# A nanobody against a Streptomyces metalloprotease

The starting design is a 123-residue nanobody that lies along one strand of its target, a Streptomyces metalloprotease (possibly a single domain of it), with all three CDR loops in contact. All structures and binding effects described here come from a prediction model, with nothing measured at the bench.

Target sequence: MPARESTAAAVDYVLSIEYDIANLSPSGGSLTITAGGPCVEDGQRDFTVNDVRDAWPSWNDRISSFQGFNTCDVNHYEHQVRNGGDTTGPKRSMTTMGDMSNKTTGLTFG

Starting nanobody: QVKLEESGGGSVQAGGSLRLSCAASGHIDSIDKMGWFRQVPGKEREGVARIFISDGSTWYADSVRDRFTISQDNAKNTVYLQMNSLKLEDTAIYYCTLTRLDTGGSPRFEQVWGQGTQVTVSS

The two are predicted to dock like this:
């Protein structure tokens, strides 16, 4: 039947690229997060990574800059999303993350 | 593999109620959200409601707000759509969907669809 996002030979949409080093520098490594569709610009959450350790254990408490793509604003959480805590708030990109640098465990995209 | 099994569809008179269920089984760790889309033949699918499993946050289409309620089982493998005050225009095939974070290889969000269940509202 028809699909809202791709089902089989999926077209991957980049939601964000997360960087270990500030200023979007790839020199410390990067993490690309994708989906079968973009974020919708309606102010609503589209995707949740409750805990980066579920898929990328080496990236916990490591992100220092990021860039959103495909109309995604990205919110970075100090704790698992279910637990709340300090966040960056939704941002299209951050070249420095201040007090949240090296503290991210959860992400939401919207 | 994740499988979705919908139930609860059927026929009802306008003003009536139905409750849809969708049970997920298989590799159901790392579920991001579950929800419902509907499709009238010849038209595009539209989102109806969704719930984010991690924190219970919900969203509803304007056309169903205050009439439909999405909820999850304590076990978090089943979601329900309580549909009240049904109207003729709610007639559609209702599809359960589930989005999960694929934890193999490169991480990505993947969406799974149910087979659909018919809801028919008559006057």
């Amino acid at each position: 039947m028809p699909a809202r996002e791709s089902t089989a030979a999926a077209v991957d949409y980049v939601l964000s690229i997360e960087y270990d080093i500030a200023n979007l520098s790839p020199s410390g490594g990067s993490l690309t997060i994708t989906a079968g569709g973009p974020c919708v610009e309606d102010g609503q959450r589209d995707f949740t990574v409750n805990d980066v350790r579920d898929a990328w254990p080496s990236w916990n408490d490591r992100i220092s800059s990021f860039q959103g793509f495909n109309t995604c604003d990205v919110n970075h959480y100090e704790h698992q999303v279910r637990n709340g805590g300090d966040t960056t708030g939704p941002k299209r990109s951050m070249t420095t993350m201040g007090d949240m640098s090296n503290k991210t465990t959860g992400l939401t995209f919207g | 593999q994740v499988k979705l099994e919908e139930s609860g569809g059927g026929s009802v008179q306008a003003g009536g109620s139905l409750r849809l269920s969708c049970a997920a089984s298989g590799h159901i760790d790392s579920i991001d959200k579950m929800g419902w889309f509907r499709q009238v033949p010849g038209k595009e699918r539209e989102g109806v409601a969704r719930i984010f499993i991690s924190d219970g946050s919900t969203w509803y289409a304007d056309s169903v707000r205050d009439r439909f309620t999405i909820s999850q089982d304590n076990a978090k493998n089943t979601v329900y759509l309580q549909m009240n005050s049904l109207k003729l225009e709610d007639t559609a095939i209702y599809y359960c969907t589930l989005t999960r974070l694929d934890t193999g290889g490169s991480p990505r969000f993947e969406q799974v669809w149910g087979q659909g269940t018919q809801v028919t509202v008559s006057s």

Residues are numbered sequentially along each chain, without an antibody numbering scheme.

The target strand runs from D46 to V49. The binder's CDR1 hydrogen-bonds to it through D32 and K33, while CDR2 covers its near end and the target loop carrying Q44 and R45. CDR3 reaches target A55, W56 and D12, and sets its F109 among hydrophobic target residues. Each mutant is made from the running best, initially this design, and compared with it.

## CDR1 and CDR2 at target T48 and R45

Changing D to N at position 32, in CDR1, gives a far poorer predicted binder, and the replacement is dropped. Binder D32 rests against target F47 and T48 and hydrogen-bonds to T48, including its backbone. The mutant cannot be placed reliably on the target. Asparagine has nearly the same shape, so the charged carboxylate, a stronger hydrogen-bond acceptor, is probably what matters.

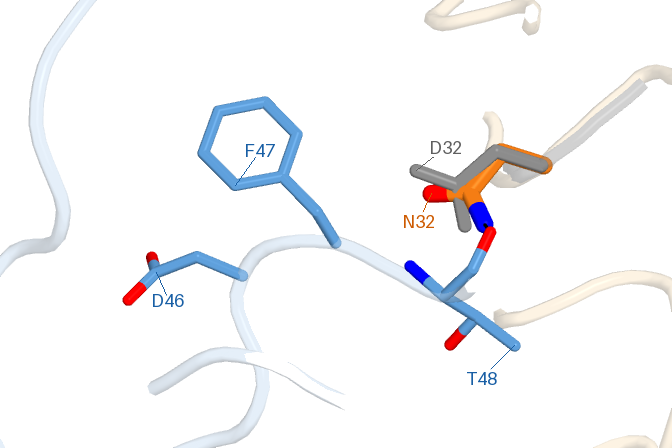
D to N at position 32, with the old side chain in gray, the new one in orange, and target D46, F47 and T48 in blue. Only one of the repeated predictions is pictured each time, with dashes for its possible hydrogen bonds; the discussion ignores those that don't recur across predictions.

The mutant with D to W at position 55, in CDR2, is a much poorer predicted binder and is set aside. Binder D55 forms a salt bridge with target R45 and touches target R82. Tryptophan offers these arginines bulk without a countercharge, which may be why no dependable binding arrangement emerges.

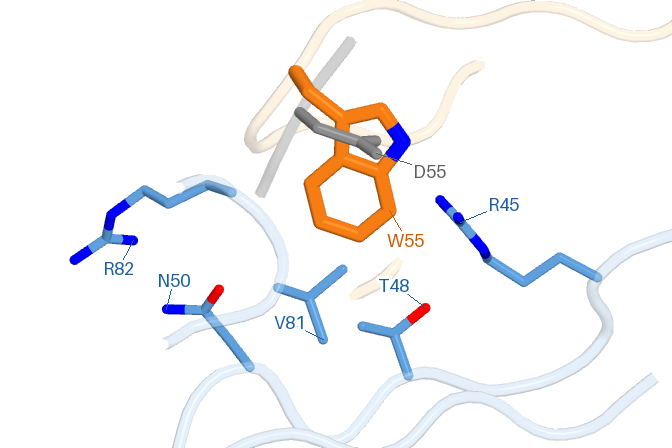
D to W at position 55, shown with target R45, T48, N50, V81 and R82.

With D to L at position 32, the design is again a far poorer predicted binder, so the aspartate stays. Leucine could in principle lie against target F47, but its side chain cannot hydrogen-bond to T48. The mutant's placement is uncertain, consistent with a need for the carboxylate.

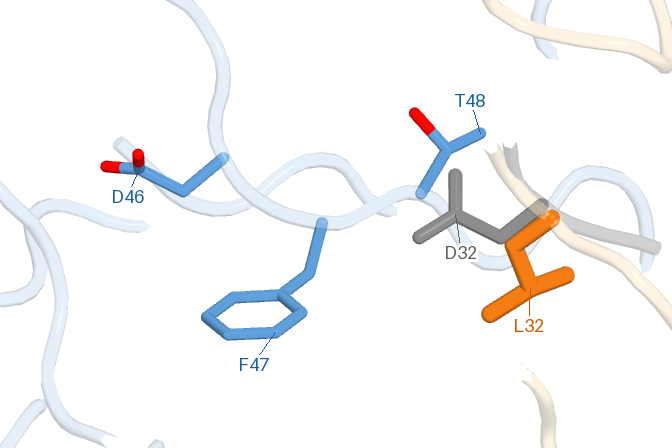
D to L at position 32, beside target D46, F47 and T48.

Replacing S with M at position 57, in CDR2, yields a better predicted binder, which becomes the running best. Serine only grazes target R45, whereas methionine settles against it, plausibly along the nonpolar stretch of the arginine side chain. In the binder's framework, its own R45 is no longer near the like charge of target R4, and W113 loses touch with R4 too. Relief of that repulsion may contribute.

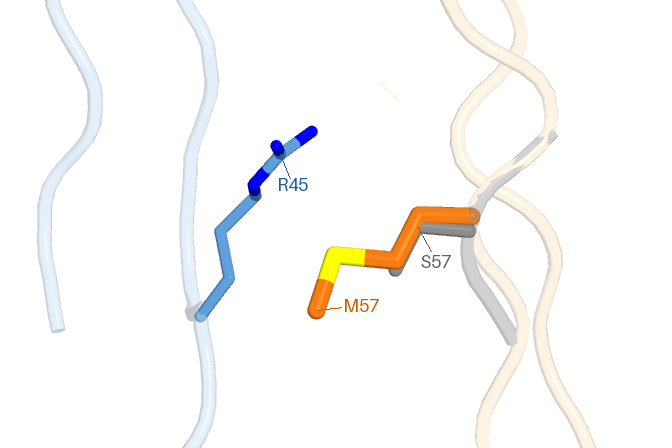
S to M at position 57, next to target R45.

## Contacts with target D12 and D54

R to D at position 108, in CDR3, makes a much poorer predicted binder and is discarded. Binder R108 lies against target D12 and forms a salt bridge with it. The replacement would put one negative charge beside another, a likely reason that the mutant finds no convincing position on the target.

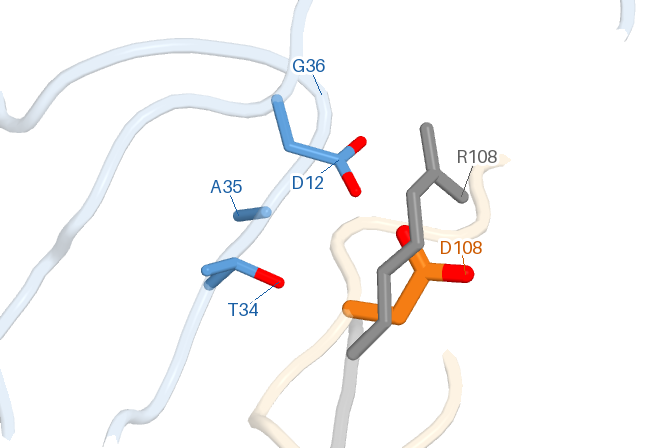
R to D at position 108, laid onto the earlier design's pose, with target D12, T34, A35 and G36.

A better predicted binder comes from S to V at position 30, in CDR1, and it takes over as the running best. Serine has no consistent target contact, while valine leans on D54 in a target helix, probably adding a little buried surface.

The rest of the interface adjusts as well. Binder R50 gains a hydrogen bond to the target R45 backbone, P107 meets target A55, and binder F109 gains a backbone bond with target G36. Meanwhile, binder P107 loses its backbone bond with target T34, and L101 and R108 lose close packing with target V49 and D12, respectively. The benefit may therefore extend beyond the valine's own contact.

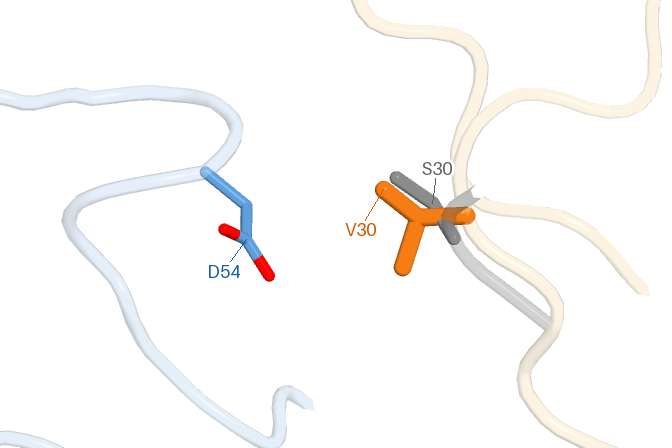
S to V at position 30, near target D54.

## Around target R45, D46 and F47

The replacement of F with H at position 52, in CDR2, produces a poorer predicted binder and is not kept. Binder F52 lies over target R45 and D46. Histidine still touches R45 and adds hydrogen bonds to its backbone and to target T48, but gives up D46. New hydrogen bonds need not be a net gain, since polar groups must shed water to form them.

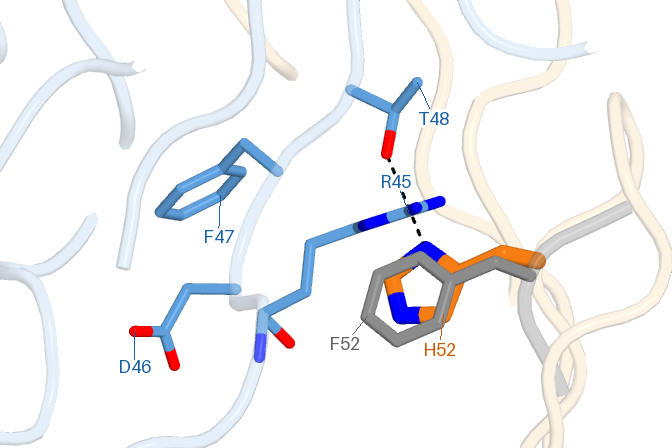
F to H at position 52, with target R45, D46, F47 and T48.

With K to R at position 33, in CDR1, the mutant is a poorer predicted binder, and lysine is retained. Both side chains hydrogen-bond to the backbone of target D46, but the mutant loses the bond from binder R50 to the target R45 backbone. The broader guanidinium group may disturb that neighboring interaction.

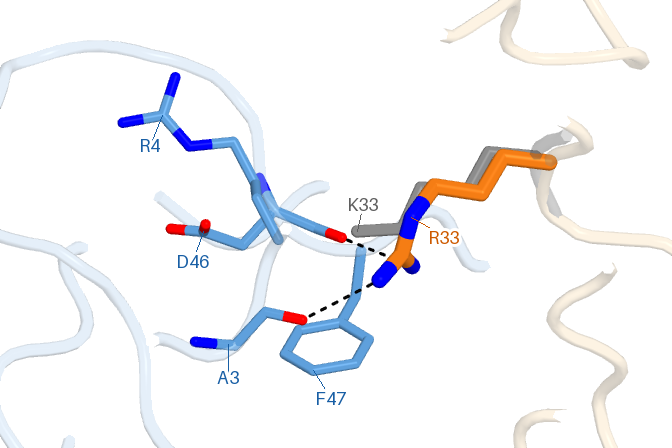
K to R at position 33, with target A3, R4, D46 and F47.

T to I at position 99, in CDR3, also gives a poorer predicted binder and goes no further. Either residue contacts target F47, so the more hydrophobic isoleucine gains no new partner. Binder R50 again loses its bond to the target R45 backbone, perhaps because the extra bulk shifts the fit.

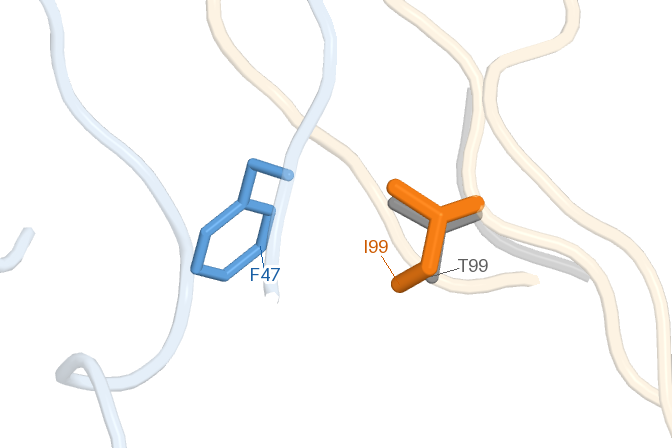
T to I at position 99, beside target F47.

The mutant carrying F to Y at position 52 is a poorer predicted binder, leaving the running best unchanged. Tyrosine touches target R45 and hydrogen-bonds to its backbone, but loses the contact with D46. Binder R50 trades its bond to that same backbone for one to target Q44. Taken with the histidine result, this suggests that the site suits a nonpolar ring.

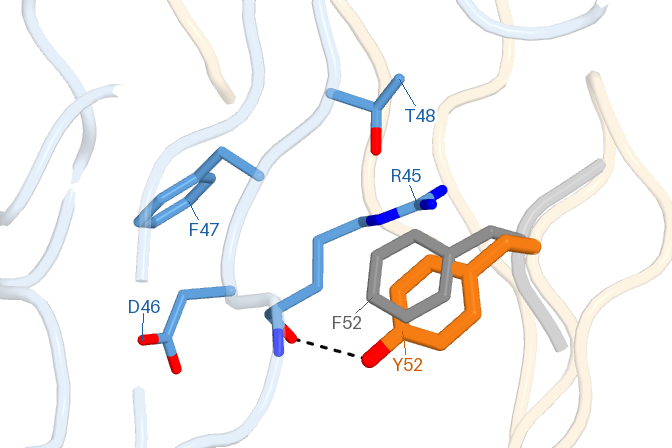
F to Y at position 52, with target R45, D46, F47 and T48.

## Across the three CDR loops

Combining R to V at position 50, D to V at position 55 and F to V at position 109 gives a far poorer predicted binder, and all three are dropped. Valine can supply neither binder R50's hydrogen bond nor D55's salt bridge to target R45. It is also much smaller than binder F109, which nestles among target L15, A35, F47, T48 and V49. The complex is too uncertain to interpret, and the damage cannot be assigned to one replacement.

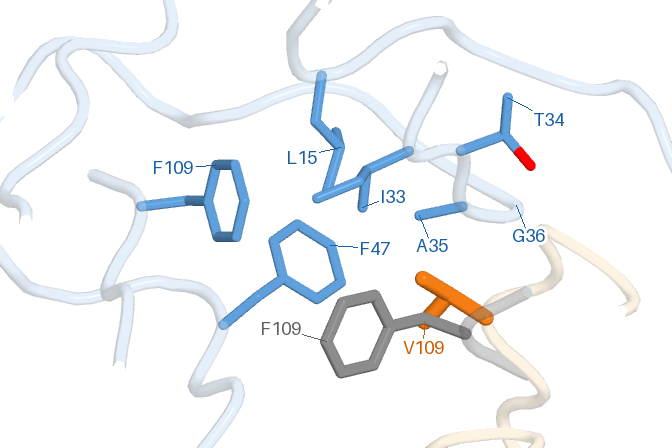
F to V at position 109, laid onto the earlier design's pose, with target L15, I33, T34, A35, G36, F47 and F109.

Changing V to N at position 30 results in a poorer predicted binder, so valine remains. Asparagine only brushes target D54, and binder F109 loses its backbone bond with target G36. Added CDR3 contacts with target V49, D12 and T34 evidently do not compensate. With both serine and asparagine behind valine, a compact nonpolar group seems the better fit.

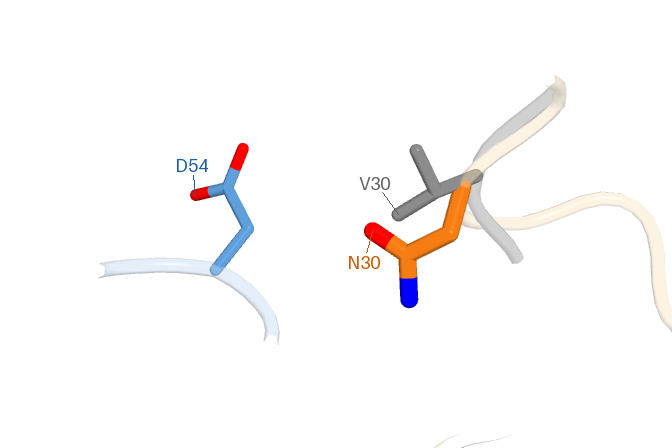
V to N at position 30, near target D54.

Three CDR3 replacements, D to P at position 102, T to S at position 103 and P to Q at position 107, together make a better predicted binder and the new running best. Position 102 has no lasting target contact before or after, and position 103 loses its contact with target A55. Where binder P107 touched target A55 and W56, Q107 lies against L31 and W56, hydrogen-bonds to the T32 backbone and pairs backbone to backbone with T34. Unlike proline, glutamine has a backbone NH, which may help it join this target strand.

Elsewhere, binder F52 reaches target F47, and the backbones of binder S54 and S106 bond to target R82 and W56, respectively. Binder D32 loses a bond to target T48 but keeps the one to its backbone. Binder L101 leaves target A55, and binder F109 loses its bond with target G36. The credit belongs to the three replacements jointly.

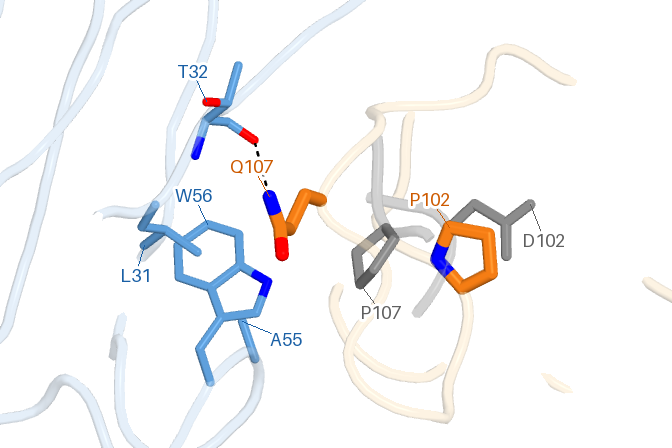
P to Q at position 107 and D to P at position 102, with target L31, T32, A55 and W56.

A mutant with T to P at position 99, R to E at position 108 and F to I at position 109 is a much poorer predicted binder and is abandoned. No trustworthy placement is found. Proline may distort the loop beside target F47, glutamate would face the like charge of target D12, and isoleucine removes the binder's ring from its hydrophobic site. Any of these could be responsible.

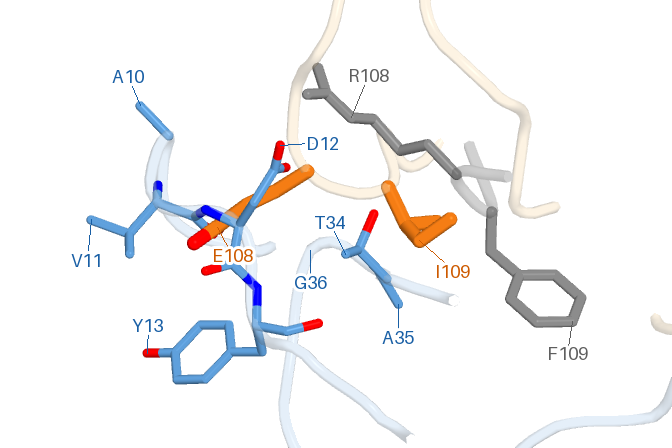
F to I at position 109 and R to E at position 108, laid onto the earlier design's pose, with target A10, V11, D12, Y13, T34, A35 and G36.

Together, S to D at position 54, W to Y at position 59 and G to I at position 105 give a poorer predicted binder, and none is carried forward. Binder D54 stays against target N50 and exchanges serine's backbone bond to target R82 for a salt bridge. Binder Y59 still touches target Q44, but hydrogen-bonds to the R45 backbone instead, while I105 loses glycine's faint contact with target A55 and W56.

Binder K33 also gains a salt bridge with target E5. Against these gains, binder R50 approaches the like charge of target R4, and Q107 loses its bond to target T32. These costs may outweigh the new salt bridges, though the replacements cannot be judged separately.

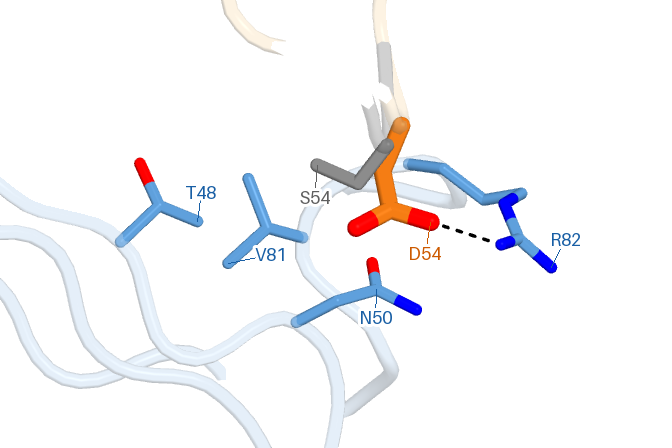
S to D at position 54, with target T48, N50, V81 and R82.

V to Q at position 30, D to L at position 32 and F to H at position 52 add up to a far poorer predicted binder, which is rejected. The replaced residues touch target D54, A55 and the stretch from R45 to T48, and the mutant has no well-defined position. L32 and H52 each fared badly alone, so little can be inferred about Q30.

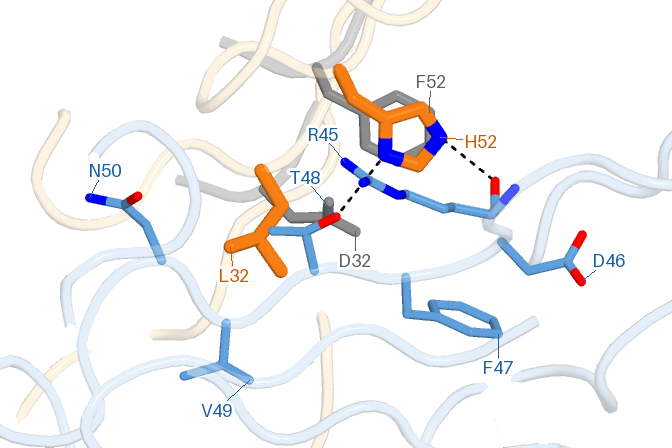
F to H at position 52 and D to L at position 32, with target residues R45 through N50.

## CDR3 beside target W56

Q to Y at position 107 makes a poorer predicted binder, so glutamine stays. Tyrosine preserves the contacts with target L31 and W56 and the backbone pairing with T34, but lacks the hydrogen bond to the T32 backbone. That points to a useful role for glutamine's side-chain amide.

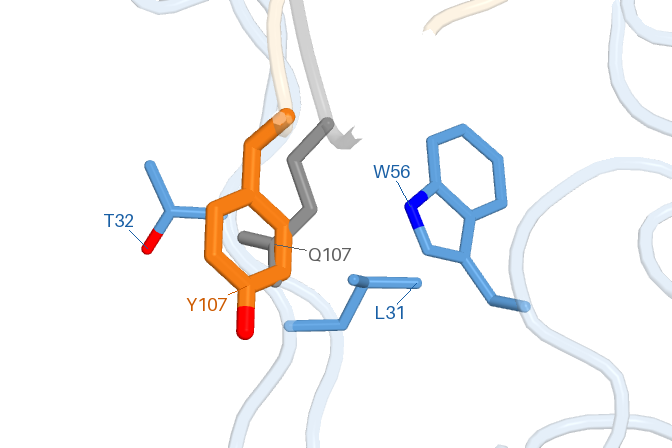
Q to Y at position 107, with target L31, T32 and W56.

With L to F at position 101, the design is a much poorer predicted binder, and leucine is kept. Leucine touches target W56, and phenylalanine reaches V49 as well. Binder Q111 also meets target E5, but T99 loses target F47 and Q107 loses its bond to T32. The larger ring may push the loop out of place, though the contacts hardly explain so large a drop.

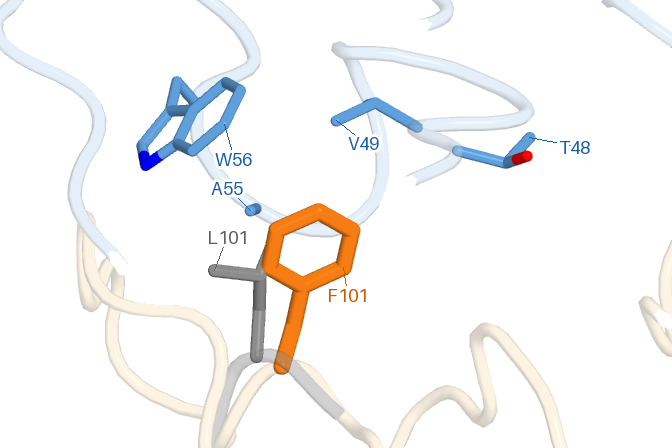
L to F at position 101, with target T48, V49, A55 and W56.

The mutant with S to A at position 106 is a poorer predicted binder and is not adopted. Its backbone still hydrogen-bonds to target W56, and binder L101 gains contact with target V49, but Q107 again loses its bond to T32. The serine hydroxyl may help shape the loop, although the contacts do not show this directly.

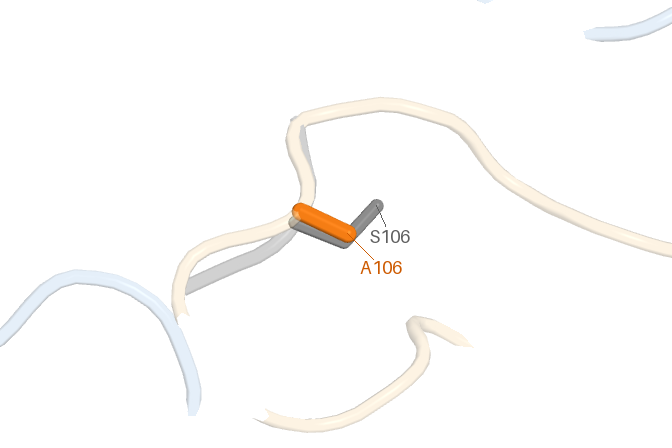
S to A at position 106, with no target residue close enough to be drawn.

## The whole interface

The best design overall carries S to V at position 30, S to M at position 57, D to P at position 102, T to S at position 103 and P to Q at position 107. It is a far better predicted binder than the start, and its interface is modelled with confidence.

Final nanobody: QVKLEESGGGSVQAGGSLRLSCAASGHIDVIDKMGWFRQVPGKEREGVARIFISDGMTWYADSVRDRFTISQDNAKNTVYLQMNSLKLEDTAIYYCTLTRLPSGGSQRFEQVWGQGTQVTVSS

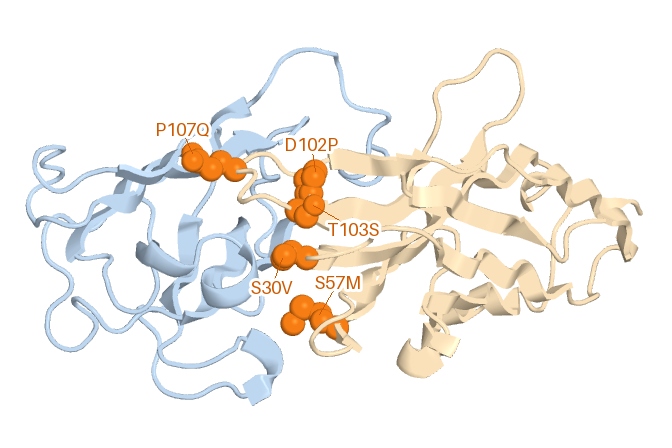
The final complex, with the target in pale blue, the binder in pale orange and the side chains that differ from the start as orange spheres.

## What this target wants

The predictions favor aspartate at binder position 32, bonded to the target T48 backbone, and complementary charges at the edges: binder D55 for target R45 and binder R108 for target D12. Binder K33 and R50 supply hydrogen bonds to the target backbone at D46 and R45. Binder F109 fills the hydrophobic site around target L15, I33 and F47, although its importance is inferred from contacts and combined replacements only.

Around these, the predictions favor nonpolar side chains of suitable size on the binder: valine at 30, phenylalanine at 52, methionine at 57 and leucine at 101. In CDR3, they prefer threonine at 99, serine at 106 and glutamine at 107, whose amide reaches the target T32 backbone.

Avoid removing the charge at binder position 32 or 55, reversing it at 108, putting a polar ring at 52, or adding bulk at 33, 99 or 101. An extra hydrogen bond or salt bridge often accompanies a poorer predicted binder here, so weigh each new contact against those lost around it.